The target is toxin Y4kP from bacteria.

Target sequence: MRVKWLRQALLDLDEIATYINADSPAIAAKVVVNIITAVSLLREQQGIGRAGRVPGTKELLVTGLPYIVPYRVKDETVQILRVYHTSRKWPNRL

Starting nanobody, numbered sequentially along the chain: QLQLVESGGGLVQPGGSLRLSCEASGFTISGYTSYWYRQAPGKQRELVAFISARGISVYADSVKGRFTISRDNAKNTVYLQMNSLRPEDTAIYYCVTWPPDGDLLDIYWGKGTPVTVSS

A model of the two together, with the target as the first chain:
Amino acid sequence: MRVKWLRQALLDLDEIATYINADSPAIAAKVVVNIITAVSLLREQQGIGRAGRVPGTKELLVTGLPYIVPYRVKDETVQILRVYHTSRKWPNRL
Amino acid sequence: QLQLVESGGGLVQPGGSLRLSCEASGFTISGYTSYWYRQAPGKQRELVAFISARGISVYADSVKGRFTISRDNAKNTVYLQMNSLRPEDTAIYYCVTWPPDGDLLDIYWGKGTPVTVSS
């Protein structure tokens, strides 16, 4: 199944990278790659996320990192909605 | 007809320099994060560097201080300046970005340009 990103999800990833890069540039590169790699698994295994807090969504927990990736399946496409840090408050709608 | 065309690869001695170019066609590259990945024979693709839409540059540890990513919006082109090249930098280098597909963005890979660092 194809994996595509909402623009806001890419902006979230850029914000995460910018934040980490200010203190730990090598960690920023690793975090971005790990999130993109984790999301790529959804091409073959779109069911690996847990039920999301927003109805009709699932949440991918990025292994070893404090990030959650809400997604949905629509029009035979896995749509990446956001990228959140687990400690940050985020809305019940996406 | 979206394209990413990498160029500037080739054979170079250790300690040498190369400048890779990635020219985008069919979309404007400046609104999106652009990446350089590389793949050595028998290895997985790995991130080398990226430049965010806002112009923040990020590097893998293995290339930090030797490589510089940049973007020229007027030429719709992303560059990778590679200095102090080492044999372990030998790989096919890929330009990667997120061209629009309606309201969504899809990751898109260039064809790659080979770089060989050998004495």

Every structure and outcome here is a computed prediction, and none comes from a binding measurement.

Round 1 makes the replacements F50E+R54Y in the binder's CDR2. F50 rests against target A17 and V32, while R54 only grazes target E15 and T18. The variant scores far below the starting design, which remains the running best. No reliable bound structure emerges. The likely cause is a charged glutamate facing a nonpolar patch that a phenyl ring had covered, though R54Y may contribute.

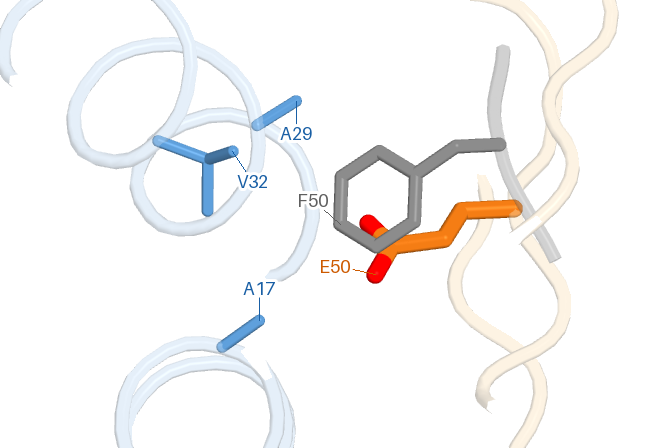
F50E near target A17, A29 and V32, with the old side chain gray, the new one orange and target residues blue. Only one of the repeated predictions is pictured each time, with dashes for its possible hydrogen bonds; the text counts only contacts that most of the models share.

Round 2 tries T33Y+L105I. In CDR1, T33 hydrogen-bonds to target D14. In CDR3, L105 forms a backbone-to-backbone hydrogen bond with target W5 and lies against R7 and L10. This pair also scores far below the running best, and its position on the target is uncertain. Tyrosine may be too bulky beside D14, or isoleucine's branch near the main chain may disturb the pairing with W5.

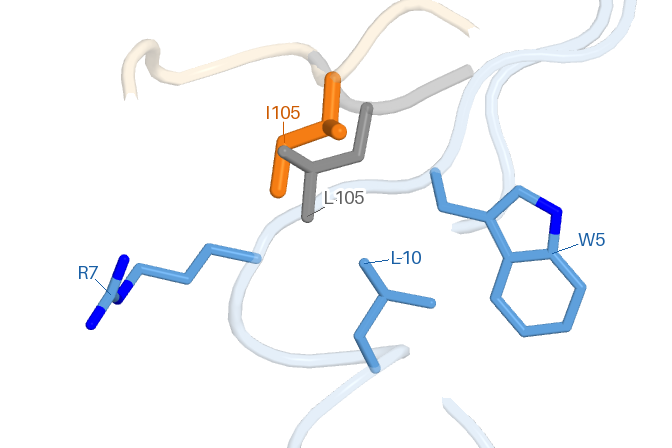
L105I beside target W5, R7 and L10.

Round 3 is S52N, at a CDR2 serine that just brushes target D14. It scores about level with the running best and is not kept. Asparagine makes equally faint contact with D14, so its longer polar side chain seems to add nothing.

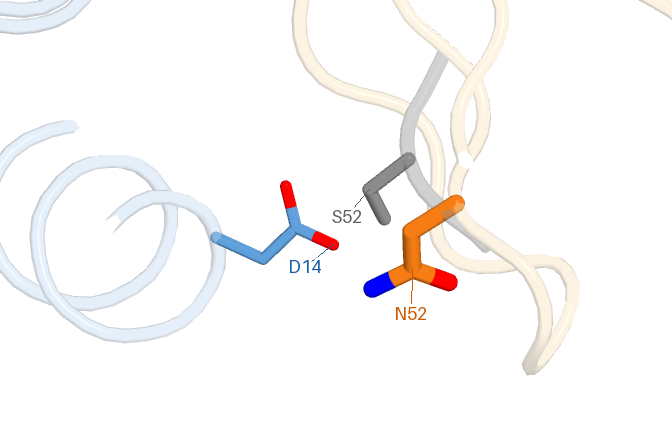
S52N next to target D14.

Round 4 combines V58I+W98Y. V58 in CDR2 touches target N21, A28 and A29, and W98 in CDR3 leans on target W5 and L10. The variant scores above the running best, and both replacements carry forward. I58 keeps valine's contacts and reaches target A17, Y98 still meets W5 and L10, and binder D106 gains a salt bridge to target R2. An extra carbon may fill space against the target's helices, and the smaller aromatic may let CDR3 settle differently, but neither replacement can be credited alone.

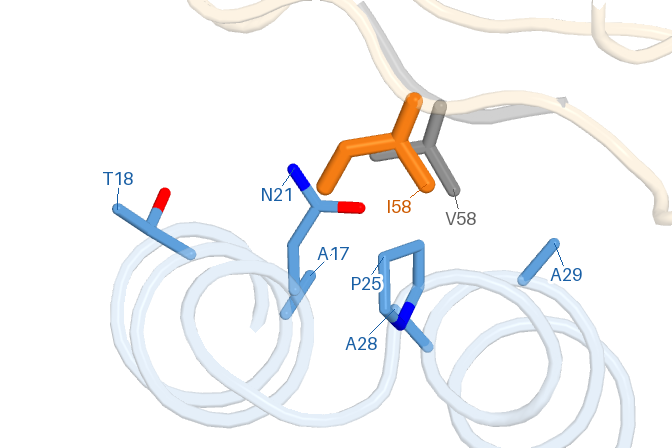
V58I among target A17, T18, N21, P25, A28 and A29.

In round 5, D101S replaces a CDR3 aspartate that forms a salt bridge with target K4. Scoring above the running best, this design takes its place. S101 hydrogen-bonds to K4 and sits against it. An exposed salt bridge often yields little once the cost of shedding water is paid, which may be why a small neutral partner serves well here.

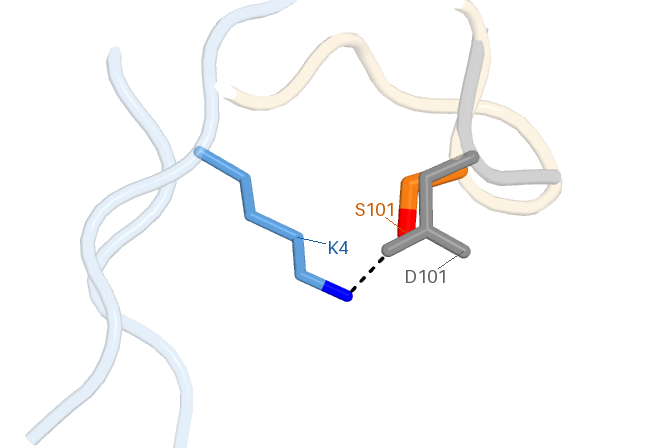
D101S with target K4.

Round 6 tests T33H+S101D. T33 both touches and hydrogen-bonds to target D14, and S101 does the same with target K4. The result scores far below the running best. H33 hydrogen-bonds to the backbone of target L10 instead and presses against L10, L13 and D14. D101 restores the K4 salt bridge, and binder D61 loses contact with target A26. Returning to aspartate undoes a favorable replacement, and the larger histidine probably adds a cost by giving up the bond to D14.

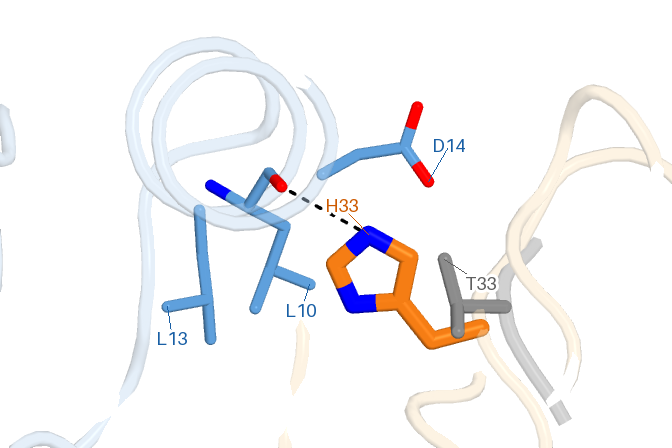
T33H alongside target L10, L13 and D14.

Round 7 changes that D14-bonded threonine alone, with T33P. It scores below the running best. P33 holds no stable contact with the target, although the backbone of binder A53 picks up a hydrogen bond to D14. Proline has no hydroxyl and restricts the main chain, and either could explain the loss.

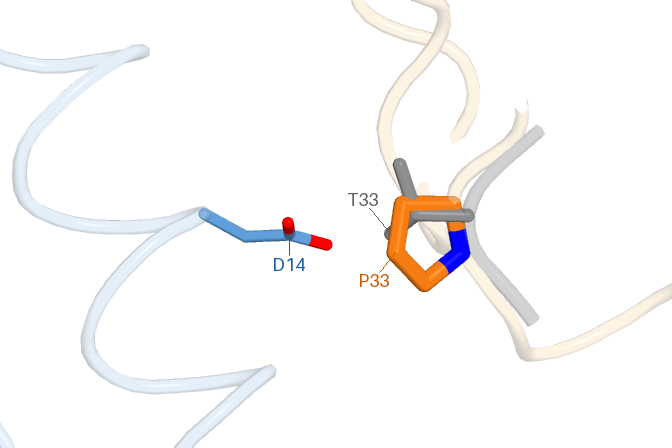
T33P and target D14.

Round 8 pairs S101D+L105I, changing the serine bonded to target K4 and the leucine that contacts target W5, R7 and L10. The pair scores far below the running best, with no dependable model of the complex. Aspartate at 101 is compatible with a defined interface in earlier designs, whereas both variants carrying L105I lack one. Suspicion therefore falls on the isoleucine, though neither variant isolates it.

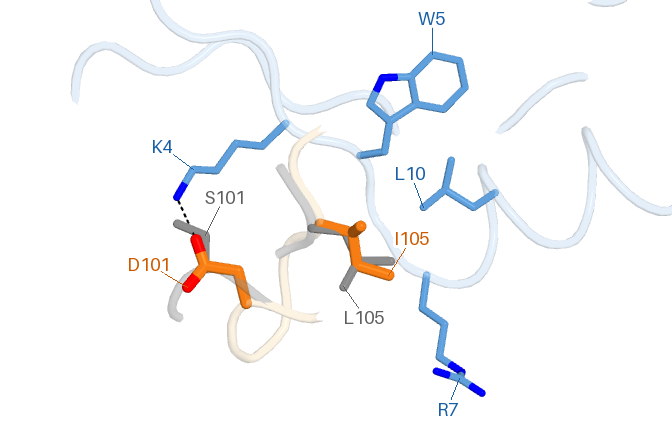
S101D+L105I with target K4, W5, R7 and L10.

Round 9 makes the single replacement L105S, at the leucine whose side chain lies on target R7 and L10 while its backbone pairs with W5. The design scores far below the running best and cannot be placed on the target with confidence. Serine could in principle make the same backbone bond, so the leucine side chain appears to be what holds this segment in place.

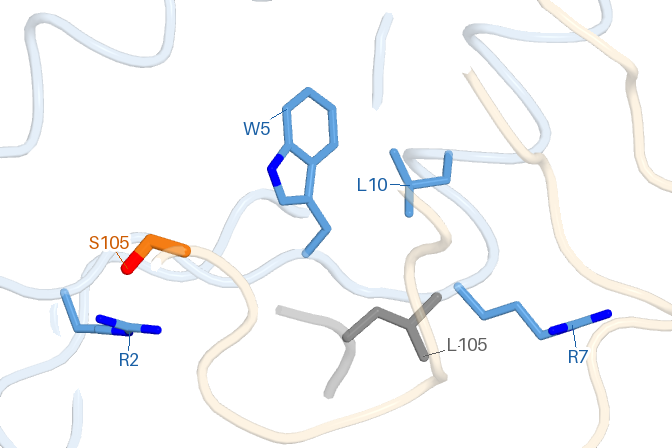
L105S laid onto the earlier design's pose, near target R2, W5, R7 and L10.

Round 10 moves to the neighboring residue with L104I. L104 nestles against target K4, W5, L6 and Q79. This variant scores far below the running best, and its binding mode is unresolved. Leucine and isoleucine match in size and are both nonpolar, which points to shape: branching next to the backbone may crowd the segment that runs along the target's strand.

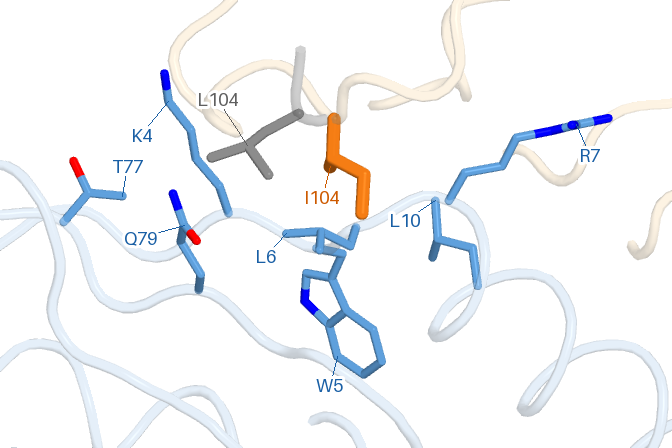
L104I amid target K4, W5, L6, R7, L10, T77 and Q79.

Round 11 introduces Y98R where the tyrosine ring meets target W5 and L10. Arginine scores far below the running best and gives no trustworthy complex. Although arginine can stack on tryptophan, its charge is probably hard to accommodate on this nonpolar surface.

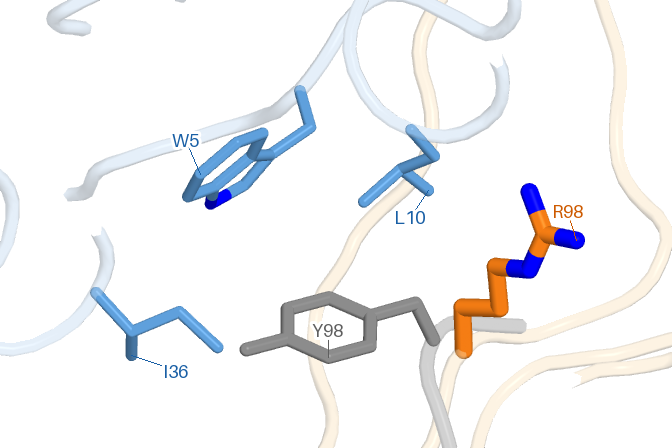
Y98R facing target W5, L10 and I36.

In round 12, Y98K exchanges the same ring on target W5 and L10 for lysine. It too scores far below the running best, leaving no reliable contacts to inspect. The parallel with arginine suggests that a flexible, positively charged chain is a poor substitute for an aromatic face here.

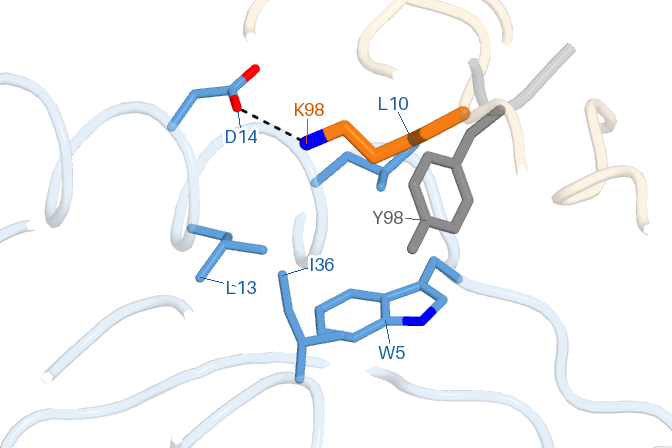
Y98K near target W5, L10, L13, D14 and I36.

Round 13 tries S52T, at a serine that in the running best now sits against target D14. The variant scores above that design and becomes the running best. T52 stays on D14, the backbone of binder A53 gains a hydrogen bond to D14, and binder Y32 comes against target R7. Unlike asparagine, threonine keeps the hydroxyl and adds a methyl group, which may steady CDR2 and help position nearby residues.

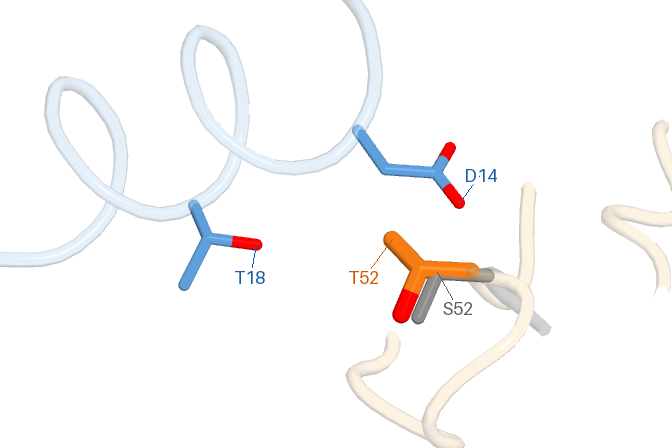
S52T beside target D14 and T18.

Round 14 applies Y98M to the tyrosine covering target W5 and L10. Methionine scores below the running best. It retains both contacts, but the interface shifts: binder Y35, Y37 and L47 gain contacts with target I36, V33 and V32 respectively, while binder Y32 leaves target R7 and binder K64 loses its hydrogen bond and contact with target P25. A nonpolar chain seems better tolerated than a charged one, yet may not set the binder's angle as a ring does.

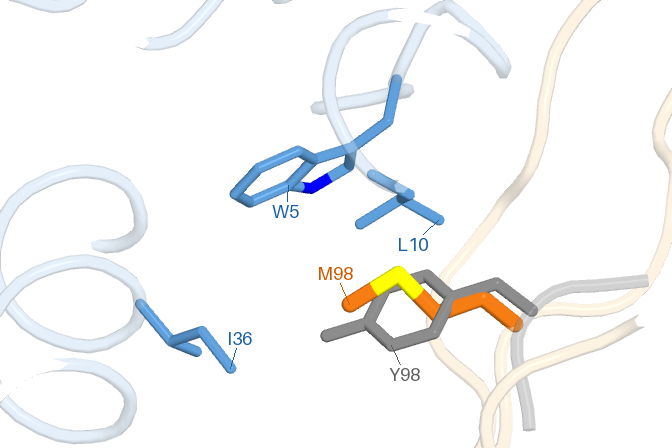
Y98M with target W5, L10 and I36.

Round 15 brings A53S+S101E. A53 hydrogen-bonds through its backbone to target D14, and S101 hydrogen-bonds to target K4. The pair scores roughly even with the running best, which stays unchanged. S53 keeps the backbone bond, E101 forms a salt bridge with K4, and binder L104 loses contact with target W5. Again a charge opposite K4 shows no clear advantage, although the two replacements could offset each other.

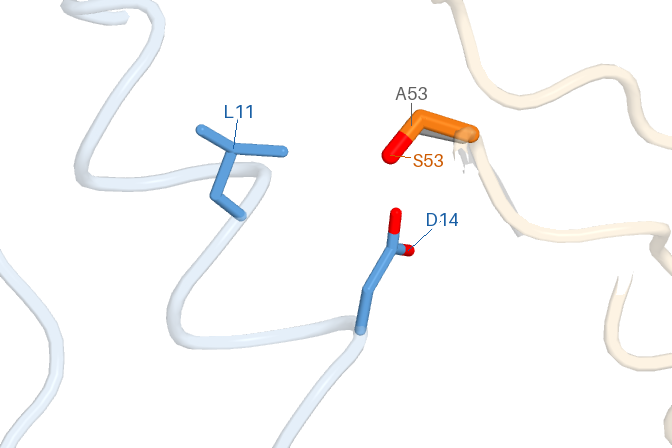
A53S next to target L11 and D14.

Round 16 tests I56N+Y98V. I56 in CDR2 rests on target T18, and Y98 spans target W5 and L10. The combination scores far below the running best. N56 hardly reaches T18, and V98 keeps L10 but loses W5, which binder I107 now touches. Both replacements shrink the nonpolar surface offered to the target, a plausible cause that cannot be divided between them.

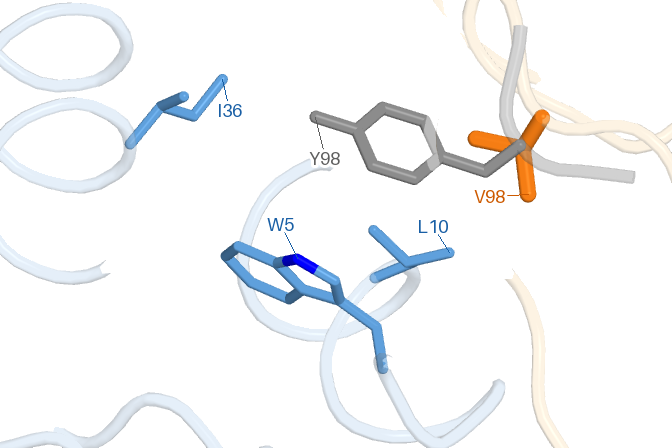
Y98V opposite target W5, L10 and I36.

The best design overall is that of round 13, carrying S52T+V58I+W98Y+D101S. It scores far above the starting design, and its interface is predicted with confidence.

Final sequence: QLQLVESGGGLVQPGGSLRLSCEASGFTISGYTSYWYRQAPGKQRELVAFITARGISIYADSVKGRFTISRDNAKNTVYLQMNSLRPEDTAIYYCVTYPPSGDLLDIYWGKGTPVTVSS

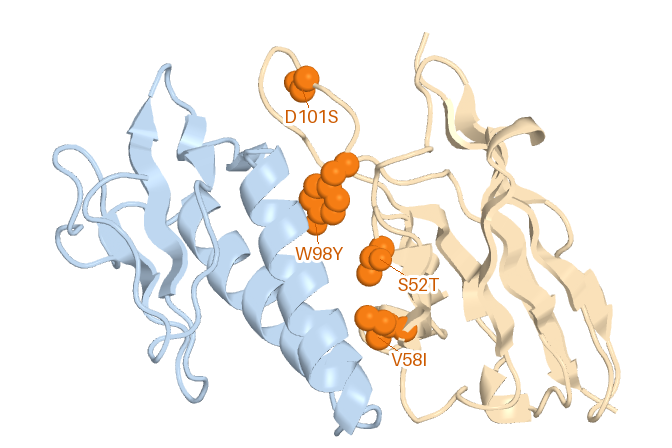
The whole final complex, with the target pale blue, the binder pale orange and the side chains that differ from the start as orange spheres.

The predictions favor a binder whose CDR3 lies along target K4, W5 and L6 and covers L10. That calls for leucine at binder positions 104 and 105, with the backbone of 105 paired to W5, and an aromatic at 98, tyrosine in the best design. A neutral serine at 101 suffices for target K4, while binder D106 supplies a salt bridge to target R2.

Around target D14, the predictions prefer threonines at binder 33 and 52, supported by a backbone hydrogen bond from 53. Further along, the nonpolar side chains of binder F50, I56 and I58 cover the helical surface formed by target A17, T18, N21, A28, A29 and V32, although these binder positions are varied only in paired replacements.

For predicted binding, the clearest things to avoid are a positive charge at binder 98, isoleucine at 104 and serine at 105, followed by methionine at 98 and proline at 33. Paired replacements also argue, less directly, against bulky rings at 33, isoleucine at 105, valine at 98, and charged or polar side chains at 50 and 56.